Mutating a nanobody against a DUF2286 domain-containing protein

The surface covered by this nanobody consisted of one face of a helix, the loop leading into it, and a neighbouring stretch of strand. It mixed hydrophobic and aromatic side chains with a few acidic ones, and it belonged to a DUF2286 domain-containing protein from Thermoproteaceae. All the structures and binding effects described here were computed, and none were measured.

Target sequence: MYRVYDRRVEIPIRISKGADEQARLRKLERWPREAGMTVVLDESGSNFSKLVQIYAADYGLELGEKKWDVKTEGDTIRAKLEIPLLKGGEVKGVAVMDVQIPKTPGGEEGNNVVYTADVQYYIEIDEQVLAESTTSGVVEFTL

Starting nanobody (VHH) sequence: DVQLVESGGGLVQPGGSLRLSCAASESPISPYVMAWYRQGPGEQRELVAVISPRANTIYADSVKGRFTISRDNAKNMVYLLMSNLRPEDTAVYYCNRLMQGPWGQGTQVTVSS

Modelled complex:
Amino acid sequence: MYRVYDRRVEIPIRISKGADEQARLRKLERWPREAGMTVVLDESGSNFSKLVQIYAADYGLELGEKKWDVKTEGDTIRAKLEIPLLKGGEVKGVAVMDVQIPKTPGGEEGNNVVYTADVQYYIEIDEQVLAESTTSGVVEFTL
Amino acid sequence: DVQLVESGGGLVQPGGSLRLSCAASESPISPYVMAWYRQGPGEQRELVAVISPRANTIYADSVKGRFTISRDNAKNMVYLLMSNLRPEDTAVYYCNRLMQGPWGQGTQVTVSS
Repeated sequence: MYRVYDRRVEIPIRISKGADEQARLRKLERWPREAGMTVVLDESGSNFSKLVQIYAADYGLELGEKKWDVKTEGDTIRAKLEIPLLKGGEVKGVAVMDVQIPKTPGGEEGNNVVYTADVQYYIEIDEQVLAESTTSGVVEFTL
Repeated sequence: DVQLVESGGGLVQPGGSLRLSCAASESPISPYVMAWYRQGPGEQRELVAVISPRANTIYADSVKGRFTISRDNAKNMVYLLMSNLRPEDTAVYYCNRLMQGPWGQGTQVTVSS
């Protein structure tokens, strides 16, 4: 699948300062599988798992085997999830989530080190993109 | 892309009813899961109701039994019928595809005694 990503959702990940750096990095590597599908991705409180389930159910599709590809590229942990959407064993669509986590923290908050996950996603059924991540930033005005 | 315009808001007494409309243009809404959201004063935007292409619906607990989402794909419209309104329902209401942006101007609903 070839898709240009220029929209992302930024999710803070807070890990105790008490853990050493290697322990924190191991938690970051597990984060996409353990939290990424259920974390709130927009201001409305929606998550990727719920979105995929709604579209699949409505199209009469079943979720296939989740395929995670997790690797480290320089200072970034990248995890890509692909979920085939099936009818009678035949692939009719796909749900994709792409998570990138810089190993360099974005900052500290109290007793926590704060990392940032950059999340992109899309859902495609019958060669039509039905949902995709968008830029969710708030534009502040100074008057 | 789909362009969406909300309308039908206004001032209503507690216990009253309103019907919001969402007019879509530029593209059909028929393939998409559509949703109504609301944002109250000083609050984050929250999901209110969801309707799938085949008209399966999901509601937030706070509105279940009082609000009804519906769609007319032929007219490219989504509706929210709000009944038994409460002051807590006061908000700007937005229509969109589920988990998509950008947002329109919305339509203001004010429930005041």

Numbering runs sequentially along each chain and follows no antibody scheme. In the starting model, the binder's CDR1 lay across the target's I54, Y55, Y59, Q128 and L130, while CDR2 gathered around target D58. CDR3 reached from target L41 and L51 over to Y121 and A131. From the binder's framework, Y37 rested on target S44 and R45 formed a salt bridge with target E43. A script chose each mutation and applied it to the best design so far, which I call the parent.

1. The predicted binding call for S52R, in CDR2, was a loss. In the parent, binder S52 sat against target D58 and hydrogen bonded to it. Arginine might seem a natural partner for an aspartate, but this mutant could not be placed on the target with any confidence. My inference is that the long side chain did not fit where a small hydroxyl had been making a close contact. The starting design remained the parent.

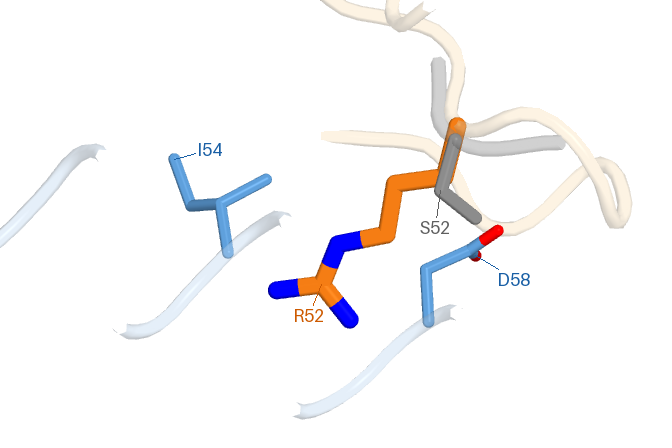
S52R near target I54 and D58, with the old side chain in gray, the new one in orange and target residues in blue. Dashes in these pictures mark polar contacts in a single prediction; the text goes by what most predictions agree on, which may be fewer bonds.

2. With N56E, also in CDR2, the modelled complex seemed more tightly bound. Binder N56 had hydrogen bonded to target D58, whereas the glutamate only grazed it. Elsewhere, binder Y37 picked up a hydrogen bond to target D42. Giving up a hydrogen bond and putting one acid near another is no obvious route to a gain, so the local contacts do not explain this result. It did suggest that the bond from N56 was dispensable. N56E was carried forward.

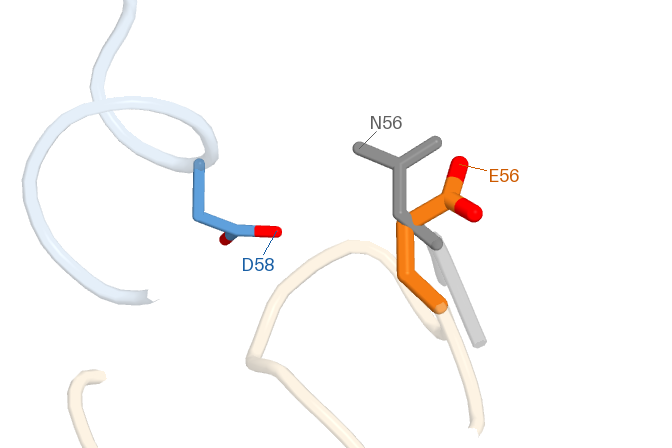
N56E on the binder, shown with target D58.

3. With L98Y in CDR3, the parent was predicted to be outperformed by a wide margin. The binder's leucine had packed against target L51, and the tyrosine kept that contact while extending to target S46 and I54. Binder I58 also settled against target I54, as in the starting model, although the bond from binder Y37 to target D42 disappeared. A broad aromatic ring probably covered this hydrophobic side of the helix more fully than leucine could. The parent now carried both N56E and L98Y.

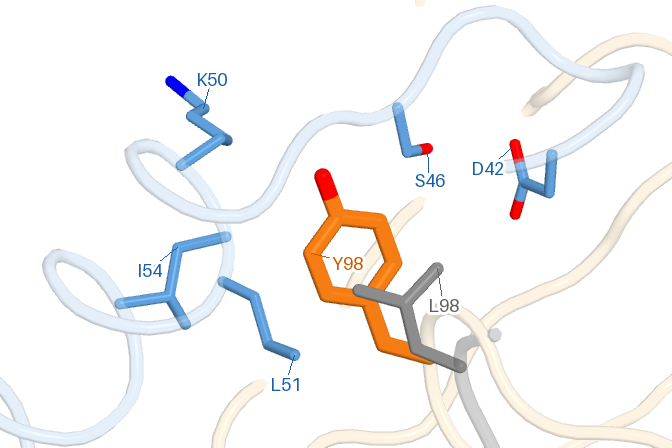
L98Y among target D42, S46, K50, L51 and I54.

4. The thing to know about Q100I, in CDR3, is that it greatly weakened the predicted interaction. In the parent, binder Q100 lay against target A131 and hydrogen bonded to the backbone of target E132. The isoleucine mutant had no reliable docked arrangement, so its contacts could not be read. Isoleucine branches close to the backbone and has no polar group, which plausibly made it a poor replacement for an amide reaching to a strand. Q100 stayed.

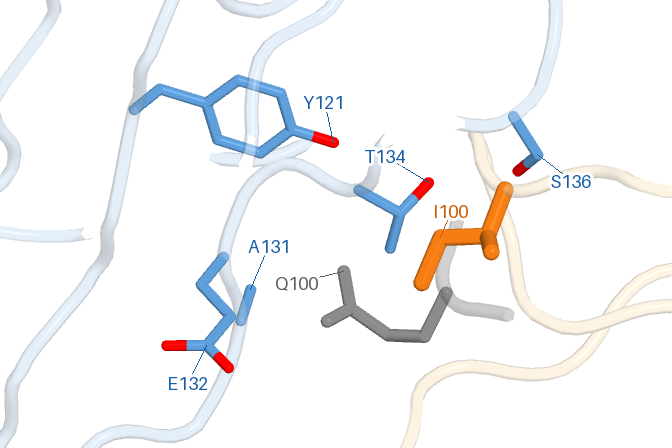
Q100I with target Y121, A131, E132, T134 and S136.

5. In the models, the G101K mutant looked like a worse binder than the parent. This CDR3 glycine had only brushed target T134, and the lysine made similarly marginal contact with target R7. Binder Y32 gained a hydrogen bond to target Q128, but binder I58 came off target I54. A positive charge near an arginine may have been unfavourable, or the loop may have needed glycine's flexibility. Such light contacts cannot settle the question, and the glycine was kept.

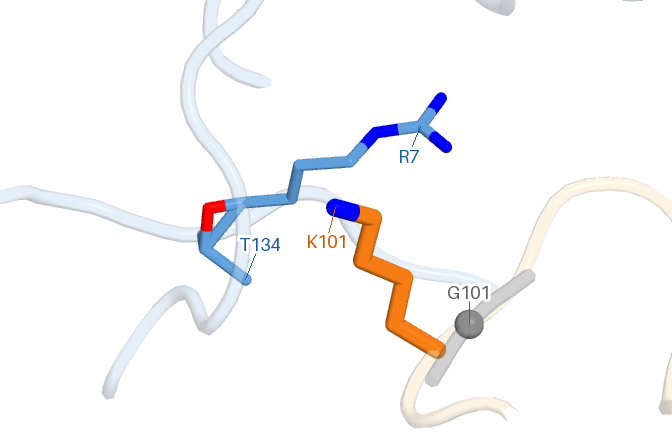
G101K alongside target R7 and T134.

6. The Y32F substitution in CDR1 was about neutral for predicted affinity. Phenylalanine rested on target L130 just as the binder's tyrosine had, suggesting that the ring did the useful work and the hydroxyl added little. A backbone hydrogen bond between binder M99 and target Y121 dropped out with no evident net cost. Since the mutant offered no clear advantage, the parent kept Y32.

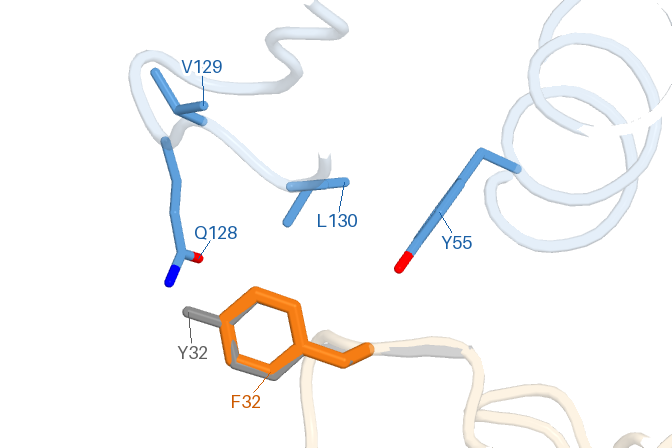
Y32F beside target Y55, Q128, V129 and L130.

7. For Y98D, the computed call was a large loss of binding. Binder Y98 had spanned target S46, L51 and I54. The aspartate instead contacted target L51, Y55 and A131, with a hydrogen bond to Y55, and the nanobody shifted on the surface. Binder P31 lost both its backbone hydrogen bond to target Y59 and its packing against Q128, while binder Y37 left target S44. The new bond apparently could not make up for replacing a ring with a short, charged group in a hydrophobic spot. The parent was unchanged.

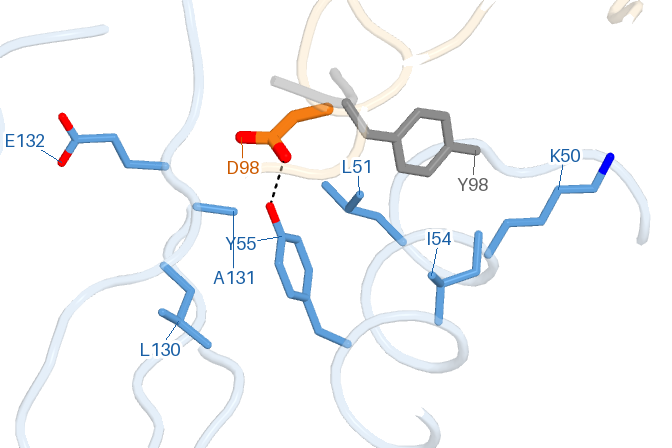
Y98D with target K50, L51, I54, Y55, L130, A131 and E132.

8. With Y32L, the predicted complex seemed much more loosely bound. Leucine still touched target L130, as the binder's tyrosine had, and binder P31 now leaned on L130 as well, so the contacts alone do not account for the drop. Given that phenylalanine was tolerated, I would infer that this position needed the flat shape of an aromatic ring, and that being hydrophobic was not enough. The mutation was discarded.

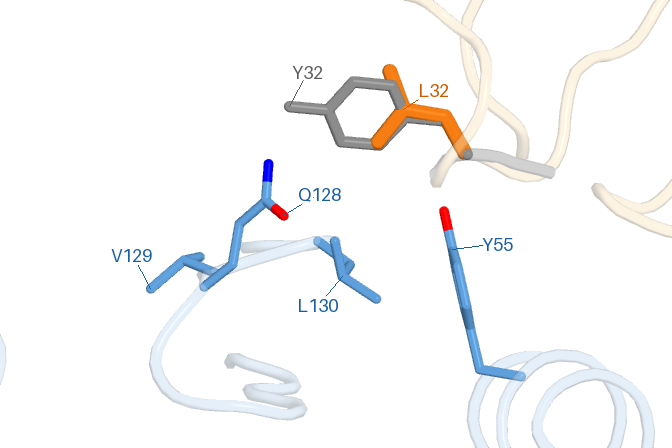
Y32L and the nearby target residues Y55, Q128, V129 and L130.

9. Making V33A in CDR1 left the parent as the better predicted binder. Binder V33 had nestled against target I54 and Y55, with a backbone hydrogen bond to Y55. Alanine preserved both the bond and the packing with Y55 but no longer reached I54. Trimming away valine's methyl groups probably left that part of the helix poorly covered, and V33 was retained.

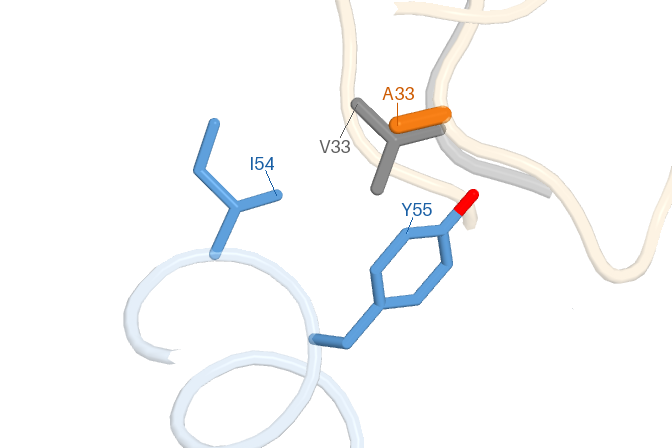
V33A facing target I54 and Y55.

10. What stood out about Y98E was that it sharply weakened the computed interaction. The binder's tyrosine had covered target S46, L51 and I54, but with glutamate there the modelling did not arrive at a trustworthy complex. Extra length evidently did not rescue an acidic side chain. Together with Y98D, this suggested that the patch suited a nonpolar surface much better than a carboxylate, which is costly to strip of water. The parent stood.

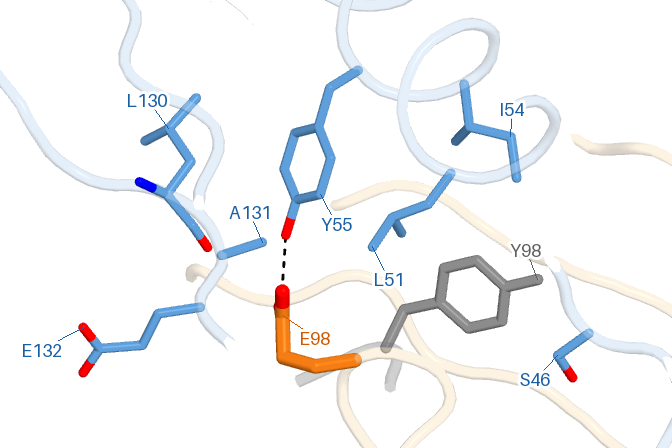
Y98E shown with target S46, L51, I54, Y55, L130, A131 and E132.

11. The V33Y mutant looked, by prediction, like a far worse binder than the parent. Where the binder's valine had fitted against target I54 and Y55, tyrosine left the binding mode uncertain. Since alanine had also done worse, the likely reading is a space of limited size, underfilled by a methyl group and overcrowded by a ring. Valine stayed in place.

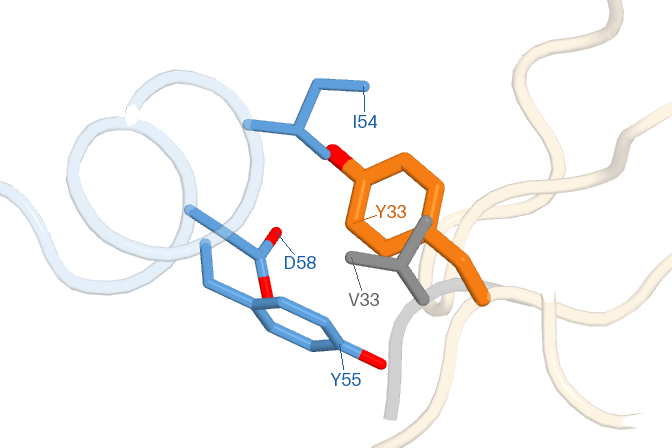
V33Y next to target I54, Y55 and D58.

12. The S52K substitution greatly reduced predicted affinity. Lysine lay against target I54 and D58 but did not reproduce the hydrogen bond from binder S52 to D58. Binder R54 gained a salt bridge to target D58 while losing its backbone hydrogen bond and packing there, and binder I58 lost contact with target I54. As with arginine, a long side chain seems to have disturbed the close fit of CDR2, and the new charge pair did not compensate. S52K was not kept.

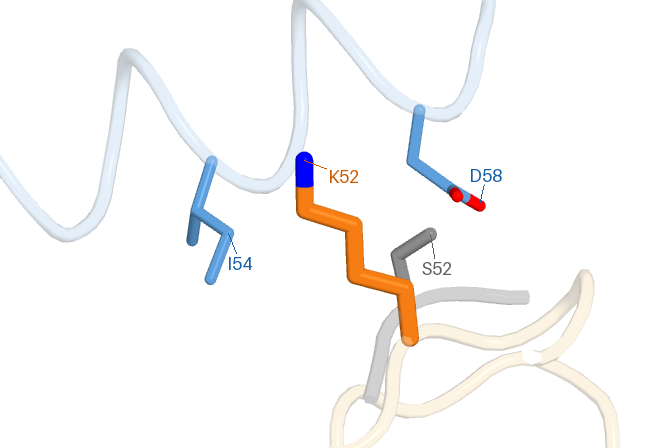
S52K with target I54 and D58.

13. The modelled verdict on S52N was a large loss of binding. Asparagine could in principle donate a hydrogen bond to target D58, as the binder's serine did, yet no convincing placement of this mutant emerged. Even a modest polar replacement had therefore fared badly, which points to serine's small size and exact geometry as the important features. The parent again kept S52.

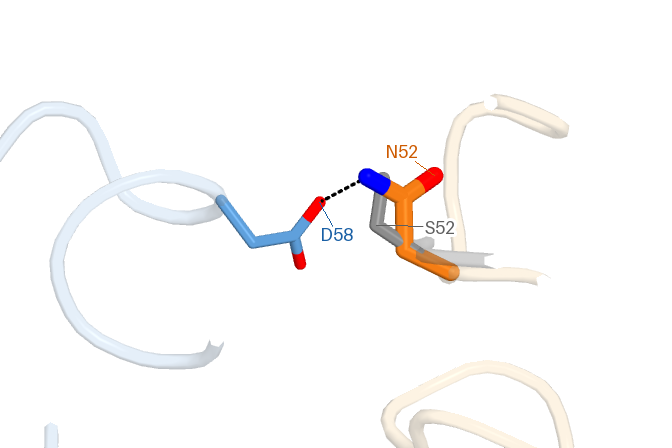
S52N in the vicinity of target D58.

14. With V33S, the computed complex seemed far more loosely bound. The binder's valine had supplied a nonpolar surface to target I54 and Y55, and the serine mutant gave no dependable structure to compare with it. Serine is close to alanine in size but gave a larger loss, so a polar hydroxyl against these side chains probably added to the cost of underfilling the space. The parent did not change.

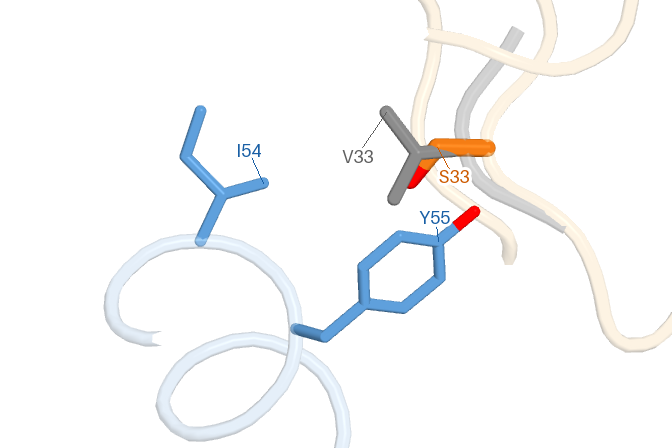
V33S opposite target I54 and Y55.

15. Introducing Y32R left the parent well ahead as a predicted binder. Arginine gave up the packing of binder Y32 on target L130 and hydrogen bonded to the backbone of target V129 instead. Binder P31 came into contact with L130, while binder I58 parted from target I54. A polar bond seemed a poor trade for the ring, in keeping with the phenylalanine and leucine results. Y32 was retained.

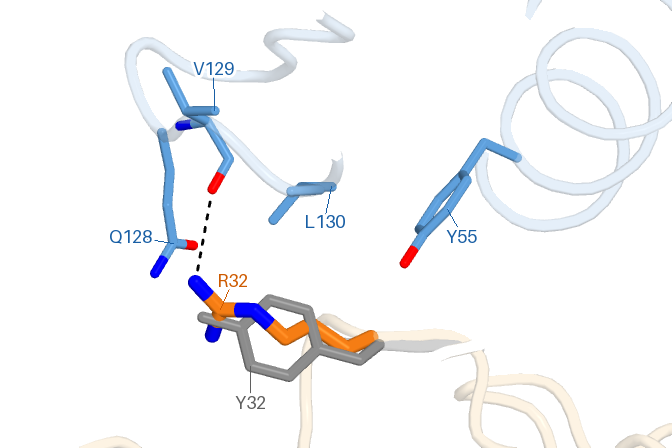
Y32R near target Y55, Q128, V129 and L130.

16. The main point about Y98W is that it weakened the predicted interaction. Tryptophan kept the contacts that binder Y98 made with target S46, L51 and I54, adding a hydrogen bond to S46 and packing against K50. However, binder I58 lost its hold on target I54. The larger ring may have hindered the seating of the rest of the nanobody, though the contacts do not establish that. A busier local interface did not improve the overall prediction, and tyrosine stayed.

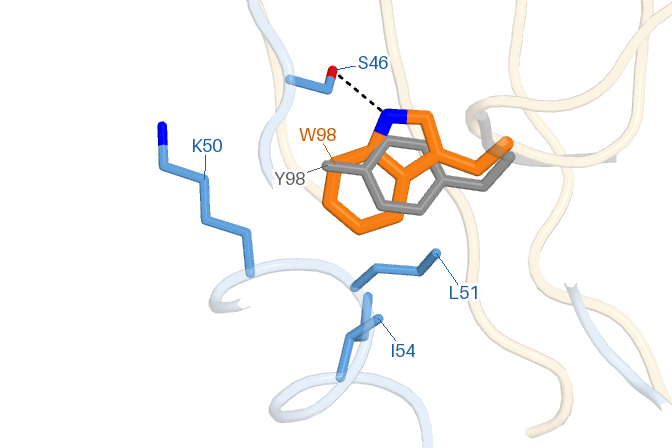
Y98W among target S46, K50, L51 and I54.

The best design overall was mutant 3, carrying N56E and L98Y. It was predicted to bind far better than the starting nanobody, with moderate confidence in the modelled interface.

Final sequence: DVQLVESGGGLVQPGGSLRLSCAASESPISPYVMAWYRQGPGEQRELVAVISPRAETIYADSVKGRFTISRDNAKNMVYLLMSNLRPEDTAVYYCNRYMQGPWGQGTQVTVSS

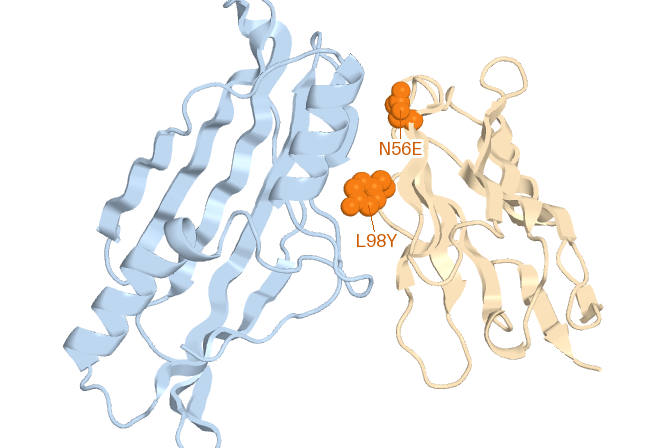
The whole final complex, with the target in pale blue, the binder in pale orange and the side chains that differ from the start as orange spheres.

For this target, the predictions favoured closely fitted cover of the helix. Tyrosine at binder position 98 served best over target S46, L51 and I54, ahead of leucine and tryptophan, while acids there were strongly disfavoured. Position 33 called for a compact hydrophobic side chain, valine, against target I54 and Y55. At target D58, the models preferred the small hydrogen-bonding serine at binder position 52, with P53 and R54 alongside. Glutamate beat asparagine at position 56, for reasons that remained unclear.

Along the strand, the predictions favoured tyrosine or phenylalanine at binder position 32 over target L130, glutamine at 100 reaching the backbone of target E132, and glycine over lysine at 101. Binder P31, Y37, R45, I58 and M99 also contributed contacts but were never varied. The changes to avoid, on these predictions, were enlarging position 52 even to offer target D58 an opposite charge, making position 33 smaller, bulkier or polar, removing the ring at 32, and swapping the amide at 100 for a branched hydrophobic group.